The starting design was a 63-residue, three-helix minibinder against an STY4528 family pathogenicity island replication protein from Enterobacteriaceae. Its first two helices lay mainly against target loops, while the third ran across strands and onto a helix. None of these binders was made or assayed, so all structures and binding effects are predictions.

Target sequence: MKSDDRLLFLGNPQQSVPKRLLLARNLSPRDKFAWQLLRLHARDDGSGVFPSYNDLQGWLSDQPEGEKASRSTVSNALMMLRITRWLSLCQRLRDEQSGRITGNLYALHDAPLTHADACRMDSEYLALLTACSRHRNRRIRNIAIGLLLTLHCGSTG

Starting binder: NLAYYFFEELRKGNLGEEDVDRILEELKKFLKSKGMSKSDIDAVIKFFIKLYRKYREEEEEAQ

A model of the two together, with the target as the first chain:
């Protein structure tokens, strides 16, 4: 269950929690707290280890001393951070000997990237955004549709 | 934070190939000193090289 994913912080290390995150209208409080949990584990030198789903399930639960959040609750929060460009999938990690993908390199940002920067950093971003526009979760679907509409209407992210 | 510096300078278009080589070599040394595995270091470096190439292609098209 332990994640092999790496988590890089590509933001100002002097900043604890960005005002823009807290005031964002396209993120839920749980999404914003997910960002903060990732910030706690992200390293500005690239040595950070992405928290496991099991740990995130506990930390993102609405139930004090109670049941963990579901895996889909965690997945949905991380998906929101990715489509809103606060989190990027940067690189697949491979074991050179076996050729198997062993994990991912993620980058956490202290402000949402522009669409252009997100696409440069995450080659799967547009495909992800398109898939999320058909997501069964209404919150993800609606935000993804809105993001796609702004992309088609403007060239400046 | 060397990675953050690299990313910010890259977005500004301030980096040439020799600058990138120097910064990435410094980043390798730093990550090695933190005990990061060679394969993970290589993945981070590969990511930044890929990113540099993407920004370079855009700059060349703008010329």
């Amino acid at each position: 269950m332990k994640s092999d994913d790496r988590l890089l912080f590509l933001g100002n290390p002097q900043q604890s929690v960005p005002k823009r995150l807290l005031l964002a209208r396209n993120l839920s409080p749980r999404d914003k707290f997910a960002w903060q949990l990732l910030r706690l584990h992200a390293r500005d030198d690239g040595s950070g280890v992405f928290p496991s789903y099991n740990d995130l399930q506990g930390w993102l639960s609405d139930q004090p001393e109670g049941e963990k959040a579901s895996r889909s609750t965690v997945s949905n929060a991380l998906m929101m951070l990715r489509i809103t460009r606060w989190l990027s999938l940067c690189q697949r990690l491979r074991d050179e000997q076996s050729g198997r993908i062993t994990g991912n390199l993620y980058a956490l940002h202290d402000a949402p990237l522009t669409h252009a920067d997100a696409c440069r950093m995450d080659s799967e971003y547009l495909a992800l955004l398109t898939a999320c526009s058909r997501h069964r979760n209404r919150r993800i679907r609606n935000i993804a549709i809105g993001l796609l509409l702004t992309l088609h209407c403007g060239s400046t992210g | 934070n060397l990675a953050y510096y690299f990313f910010e300078e890259l977005r500004k278009g301030n980096l040439g190939e020799e600058d990138v080589d120097r910064i990435l070599e410094e980043l390798k040394k730093f990550l090695k000193s933190k005990g990061m595995s060679k394969s993970d270091i290589d993945a981070v470096i590969k990511f930044f090289i890929k990113l540099y190439r993407k920004y370079r292609e855009e700059e060349e098209e703008a010329q």

## Mutant 1: F7N, Y55S

F7N replaced a helix 1 ring resting on target Leu10, Leu113 and Met121. Y55S replaced a helix 3 tyrosine that hydrogen-bonded to target Asp117 and leaned on Arg120. The predicted binding verdict was much worse, and the start remained the running best. No reliable pose emerged. Shrinking two aromatics probably removed too much buried surface, though their effects could not be separated.

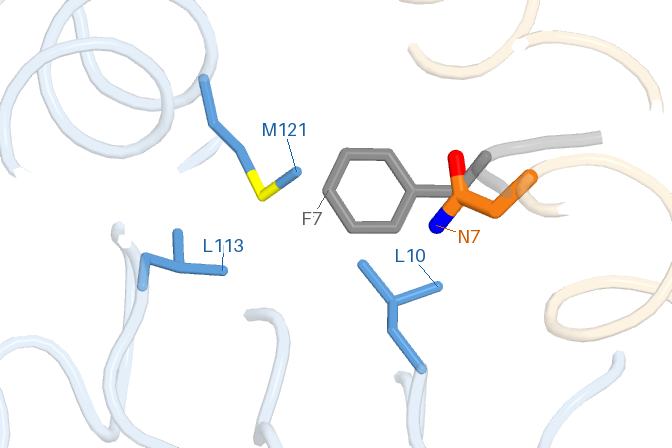
F7N near target Leu10, Leu113 and Met121, with the old side chain gray, the new one orange and target residues blue. Here and below, any dashes link polar atoms that lie close in one sampled model; a bond that most other predictions lack is treated as absent in the text.

## Mutant 2: F47L, K54G

In helix 3, Phe47 touched target Cys90, Leu105 and Met121, and Lys54 lay against target Arg120. Following F47L and K54G, the binder was predicted to bind more tightly, and it became the running best. Leu47 kept the Cys90 and Met121 contacts, Gly54 hardly reached Arg120, and binder Lys50 gained a hydrogen bond to the Met121 backbone. Removing a positive charge beside an arginine may have helped, but neither replacement was tried alone.

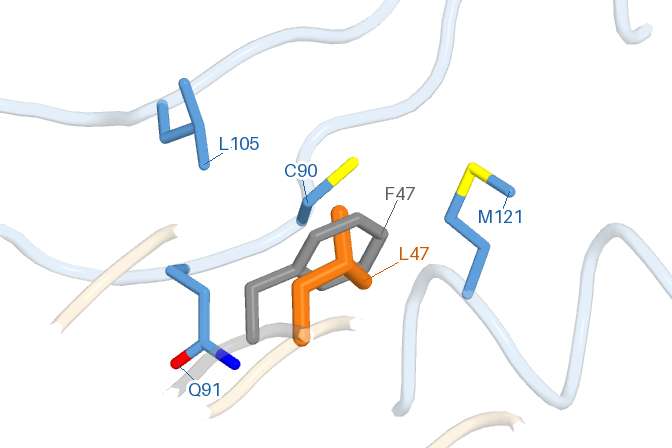
F47L with target Cys90, Gln91, Leu105 and Met121.

## Mutant 3: N1Q, L31K

The binder's terminal Asn1 now hydrogen-bonded to the backbone of target Phe9 and touched Pro13 and Asp44. Leu31, in helix 2, grazed target Asp45 and Gly46. With N1Q and L31K, the modelled binder held the target far less firmly, and both were dropped. Gln1 retained only Pro13, and Lys31 found no lasting partner. The longer amide may have been poorly placed for the backbone bond.

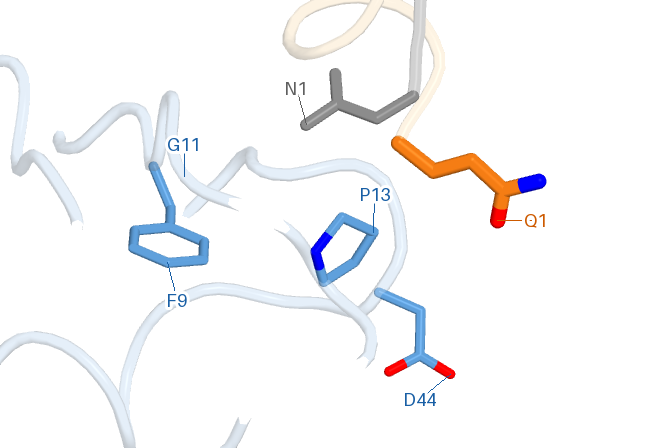
N1Q with target Phe9, Gly11, Pro13 and Asp44.

## Mutant 4: Y4I, V44Y

Tyr4 of helix 1 covered the target loop from Leu10 to Asn12, and Val44 of helix 3 met target Leu105. The binder with Y4I and V44Y was expected to bind far less avidly than the running best, and was set aside. It had no dependable pose. Tyrosine may have crowded the valine's site, or branched isoleucine may have fitted the loop badly.

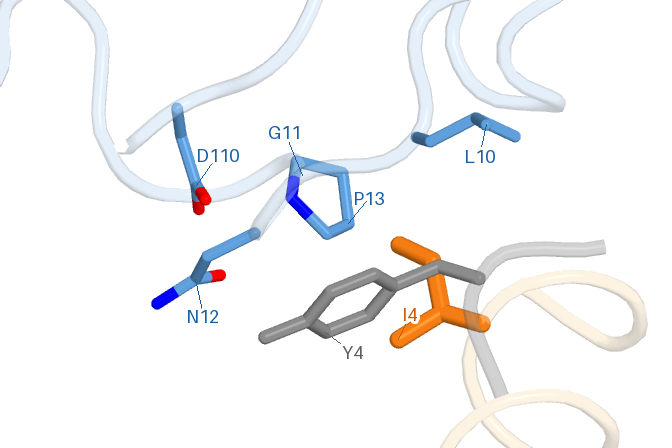
Y4I beside target Leu10 through Pro13.

## Mutant 5: N1Y, A3S, E58R

N1Y removed the asparagine bonded to target Phe9, A3S changed a helix 1 alanine skimming target Leu8 and Leu10, and E58R reversed a helix 3 charge paired with target Arg120. The computed verdict was weaker binding, so none was kept. Ser3 hydrogen-bonded to the target backbone at Phe9 and Asp44, and Tyr1 touched target Pro13 and Asp44. Arg58 paired with target Asp117 but sat near Arg120, while binder Phe7 lost its hydrophobic contacts. Repulsion and lost packing plausibly outweighed the new bonds.

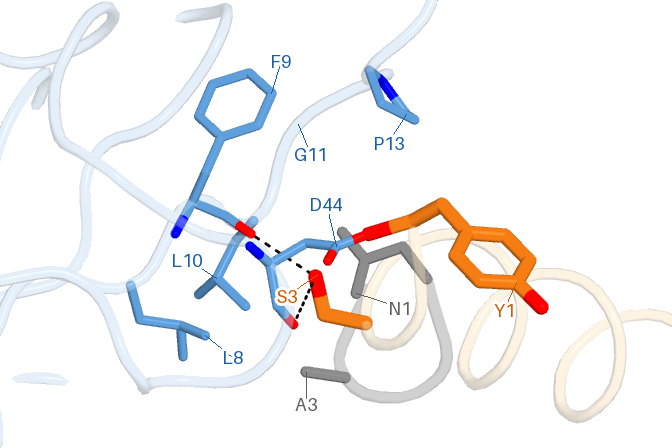
N1Y and A3S with target Phe9, Pro13 and Asp44.

## Mutant 6: F30M, K46E, K50R

Phe30 of helix 2 rested on target Asp45. In helix 3, Lys46 brushed target Gln91, and Lys50 bonded to the target backbone at Cys90 and Met121. Following F30M, K46E and K50R, predicted binding tightened, and all three were carried forward.

Met30 stayed on Asp45, and Glu46 hydrogen-bonded to Gln91. Arg50 kept the lysine's bonds and added others to target Gln91 and the Arg120 backbone. Arginine's broad guanidinium group can donate hydrogen bonds in several directions, so the richer polar network was a likely source of the trio's gain.

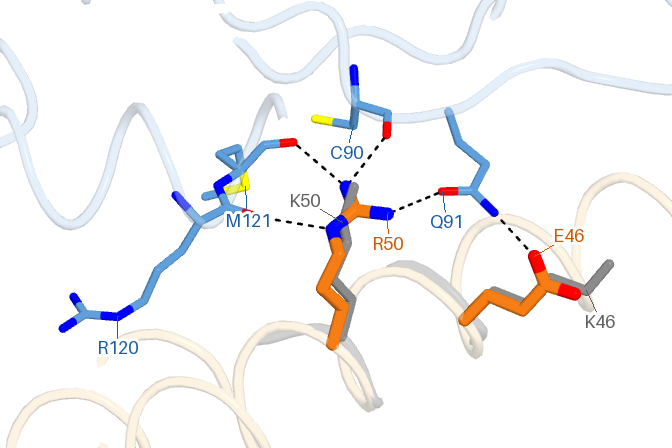
K50R and K46E with target Cys90, Gln91, Arg120 and Met121.

## Mutant 7: A3L, Y4K, F48Y

Binder Ala3 touched target Leu8, Tyr4 spanned target Leu10 to Pro13, and Phe48 of helix 3 just reached both leucines. With A3L, Y4K and F48Y, the modelled binder held on about as firmly, leaving the running best unchanged. Leu3 added target Gly46, Lys4 still covered target Leu10 to Asn12, and Tyr48 remained peripheral. Lysine's long aliphatic stem could apparently do much of the ring's work.

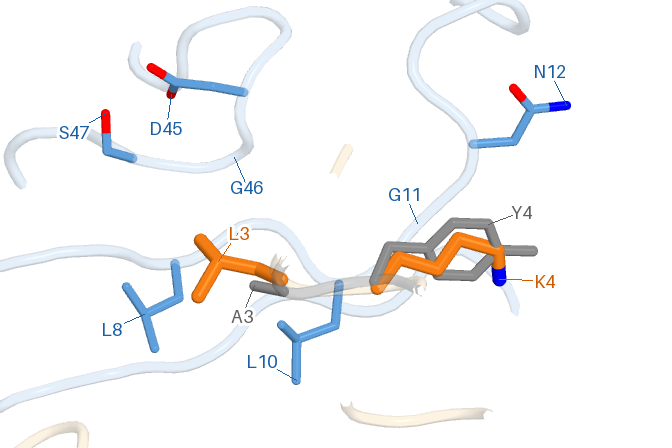
Y4K and A3L with target Leu8, Leu10, Asn12 and Gly46.

## Mutant 8: K29R, D40T

Lys29 of helix 2 had no regular target partner, while Asp40 of helix 3 formed a salt bridge with target Arg6 and touched Leu93. The binder with K29R and D40T was expected to bind about as avidly as the running best, and was not adopted. Arg29 stayed unengaged, and Thr40 lay against Arg6. A new salt bridge from binder Lys38 to target Glu96 may have offset the lost one.

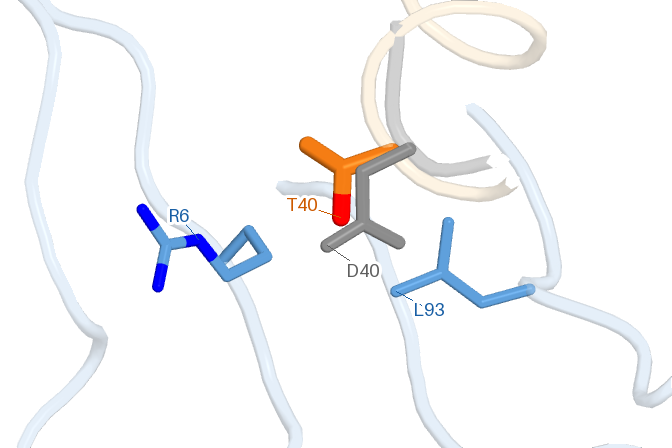
D40T with target Arg6 and Leu93.

## Mutant 9: V44F, R50F

V44F enlarged the valine on target Leu105, and R50F removed the arginine linking target Cys90, Gln91, Arg120 and Met121. The predicted verdict was a large loss of binding, and the pair was discarded. There was no trustworthy pose to inspect. A phenyl ring cannot supply arginine's hydrogen bonds, and it may also have been too bulky at binder position 44.

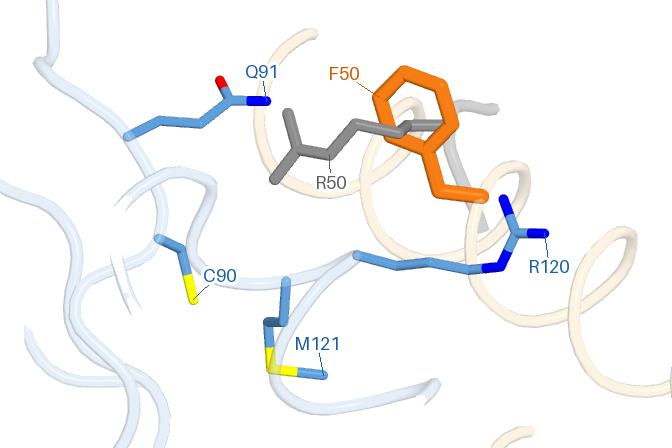
R50F with target Cys90, Gln91, Arg120 and Met121.

## Mutant 10: L47F, Y52W

Binder Leu47 sat on target Cys90 and Met121, while Tyr52, also in helix 3, made no consistent contact. Following L47F and Y52W, the binder was predicted to bind about as tightly, so the running best stood. Phe47 regained target Leu105, and Trp52 stayed out of the interface. Position 47 seemed to accept either hydrophobic residue, which cautioned against crediting leucine alone for mutant 2.

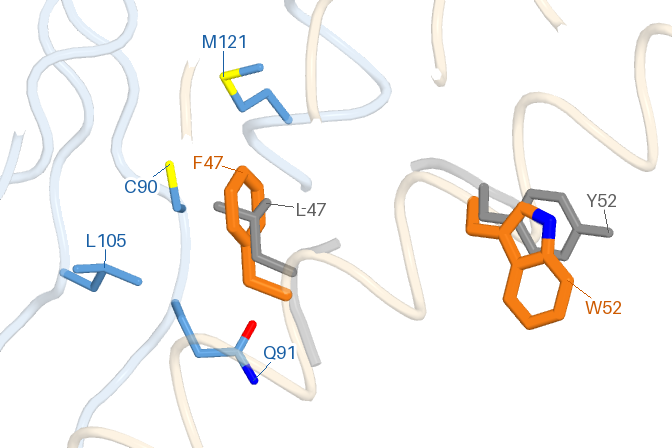
L47F and Y52W with target Cys90, Leu105 and Met121.

## Mutant 11: N1W, A43L

Binder Asn1 bonded to target Phe9 and touched Pro13 and Asp45, and Ala43 of helix 3 met target Gln91. With N1W and A43L, the computed hold was far weaker, and neither was retained. The binder shifted, leaving Trp1 grazing target Gln14 and Leu43 on target Leu93 and Leu105. Binder Phe7 came away from target Leu113 and Met121. The added bulk probably displaced the binder from its seat.

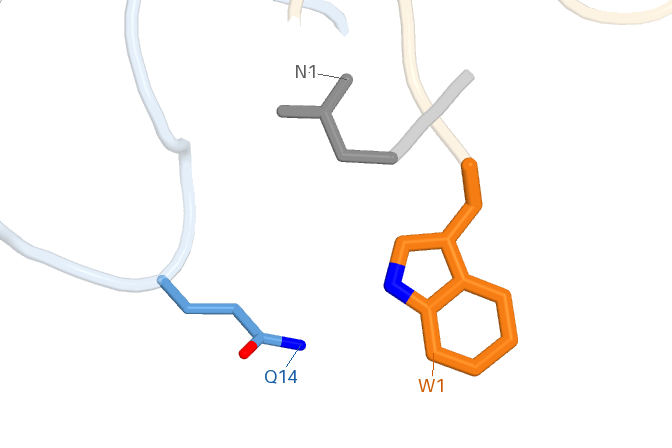
N1W near target Gln14, with the old binder laid onto the new pose.

## Mutant 12: N1E, A3Y, Y4L

Binder Asn1, Ala3 and Tyr4 engaged target Phe9, Leu8 and the Leu10 to Pro13 loop, respectively. The binder with N1E, A3Y and Y4L was expected to bind far less avidly than the running best, and went no further. Glu1 lacked the backbone bond and hovered near target Asp44 and Asp45, where like charges may have repelled. Tyr3 spread over target Leu8, Leu10, Asp45 and Gly46, perhaps crowding binder Leu4 and Phe7, neither of which now reached Leu10.

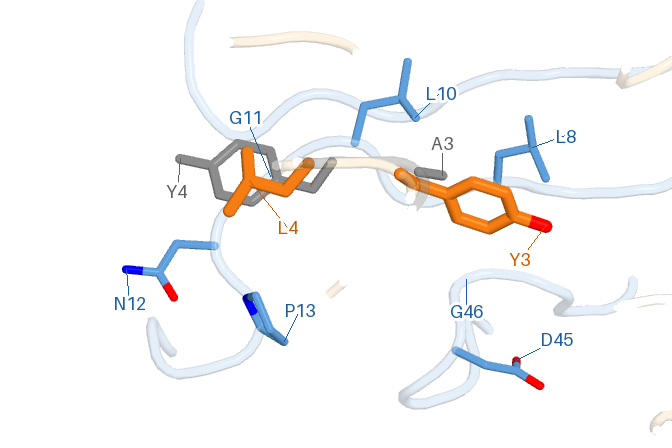
Y4L and A3Y with target Leu8, Leu10, Asn12 and Asp45.

## Mutant 13: Y4W, S37A, E58D

Y4W enlarged the ring on target Leu10 to Pro13, S37A changed an unengaged binder loop residue, and E58D shortened the acid paired with target Arg120. The predicted binding verdict was roughly steady, and the running best stayed. Trp4 covered the same loop, Ala37 remained free, and Asp58 kept the salt bridge. Preserving the chemistry at each contact probably explained the tolerance.

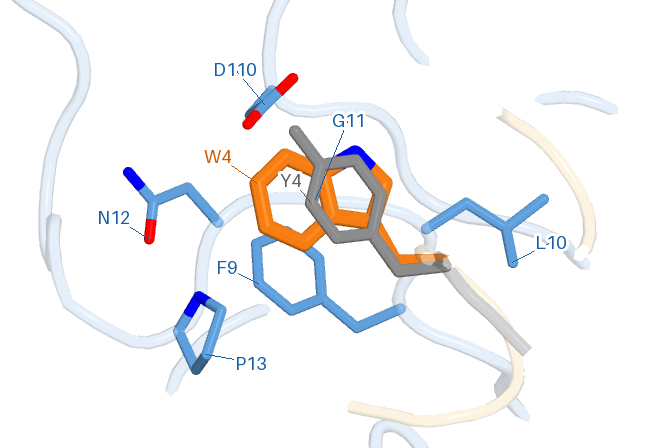
Y4W beside target Phe9 through Pro13.

## Mutant 14: Y4L, R50I

Binder Tyr4 lay along that same loop, and Arg50 bonded to target Cys90, Gln91, Arg120 and Met121. Following Y4L and R50I, predicted binding was far looser, and both were rejected. The binder could not be placed with confidence. As in mutant 9, a nonpolar residue at position 50 would have left target backbone carbonyls without a donor, although Leu4 may also have contributed.

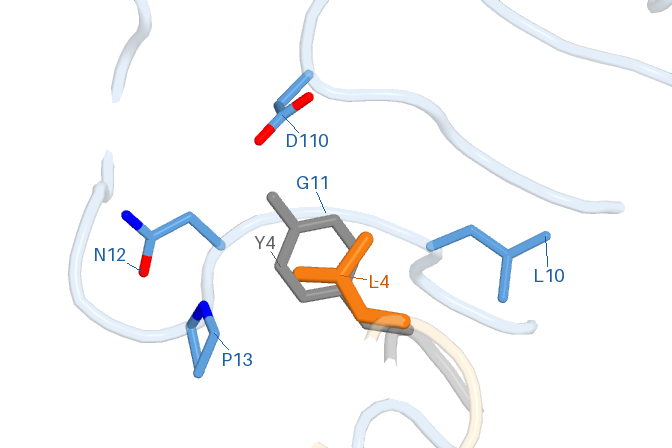
Y4L beside target Leu10 through Pro13, with the mutant laid onto the earlier design's pose.

## Mutant 15: E46R, L47I, Y55F

Binder Glu46 hydrogen-bonded to target Gln91, Leu47 touched target Cys90 and Met121, and Tyr55 bonded to target Asp117. With E46R, L47I and Y55F, the modelled binder held the target far less firmly and was abandoned. Ile47 and Phe55 still made close contacts, but the bond to Asp117 vanished and Arg46 scarcely reached Gln91. Binder Arg50 also lost its bond to Met121. Packing apparently could not make up for the missing hydrogen bonds.

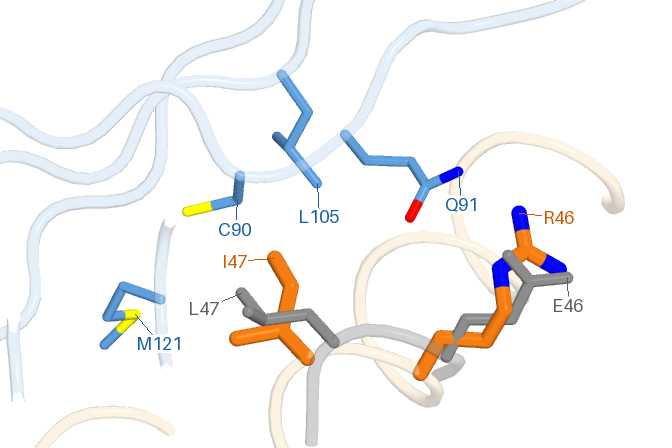
L47I and E46R with target Cys90, Gln91, Leu105 and Met121.

## Mutant 16: M36F, V44M

Met36, in a binder loop, lightly touched target Ser47, and Val44 sat on target Leu105. The binder with M36F and V44M was expected to bind less avidly than the running best, and was not kept. Phe36 met target Arg6 and Ser47, and Met44 reached target Arg6, Leu8 and Leu105, while binder Lys34 left target Asp45. These mostly broader contacts did not readily explain the decline.

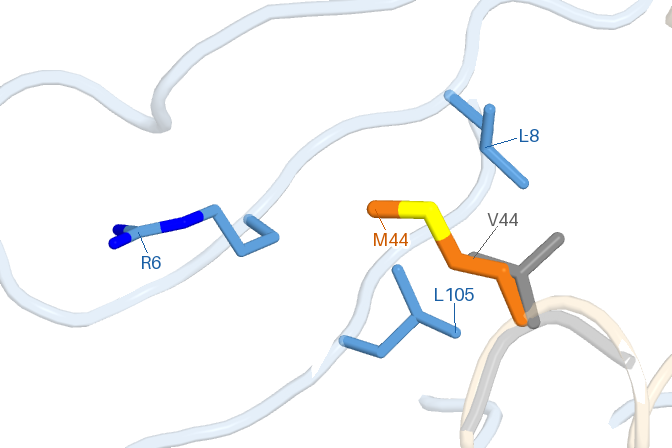
V44M with target Arg6, Leu8 and Leu105.

## Mutant 17: A3L, F7W

Binder Ala3 touched target Leu8, and Phe7 rested on target Leu10, Leu113 and Met121. The predicted verdict on A3L with F7W was improved binding, making this the running best. Leu3 met target Leu10 and Gly46, Trp7 lay across target Leu10, Asp117 and Met121, and binder Asn1 gained a bond to the target Asp45 backbone. The larger side chains may have filled this surface better. A3L had brought no net gain in mutant 7, which hinted at a role for tryptophan without isolating it.

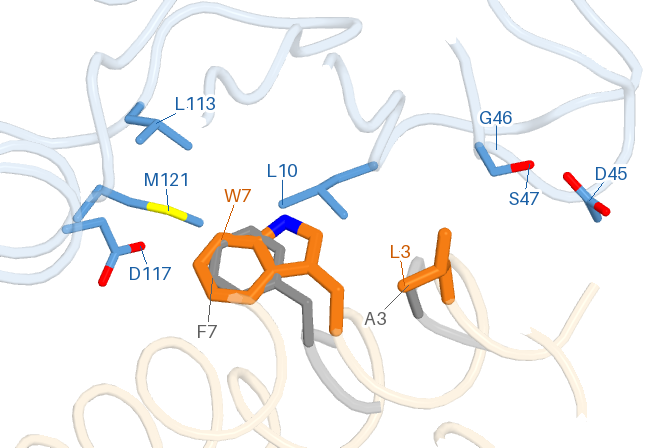
F7W and A3L with target Leu10, Gly46, Asp117 and Met121.

## The final design and what the predictions favored

Mutant 17 was the overall best, with a confidently modelled interface and far better predicted binding than the start. It carried A3L, F7W, F30M, K46E, F47L, K50R and K54G.

Final binder: NLLYYFWEELRKGNLGEEDVDRILEELKKMLKSKGMSKSDIDAVIELFIRLYRGYREEEEEAQ

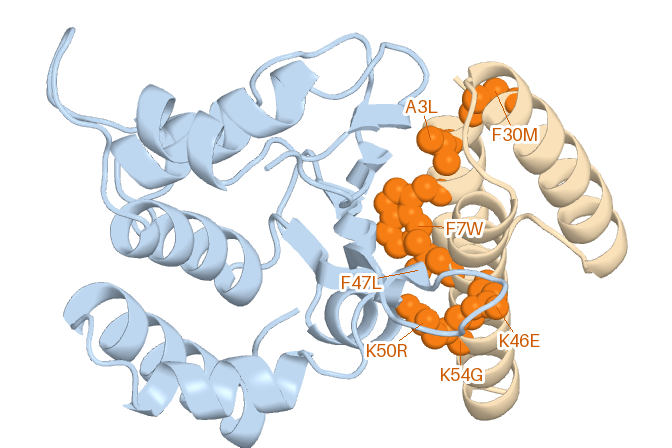
The final complex, with the target pale blue, the binder pale orange and side chains that differ from the start as orange spheres.

The predictions favored hydrophobic cover over target Leu8, Leu10, Cys90, Leu105 and Met121. In the binder, that meant a large aromatic at position 7, alanine or leucine at 3, a compact valine at 44, leucine or phenylalanine at 47, and the unvaried Leu51. Position 4 accepted tyrosine, tryptophan or lysine along the neighboring loop.

Around that core, they favored well-matched polar groups: Asn1 and Arg50 for exposed target backbone, Glu46 for target Gln91, Tyr55 for target Asp117, and an acid at 58 for target Arg120.

Predicted binding fell in every mutant that replaced binder Asn1 or Tyr55, enlarged Val44 or made position 50 nonpolar. Those replacements always came with others, so their individual costs remained uncertain, but they would be the first things to avoid.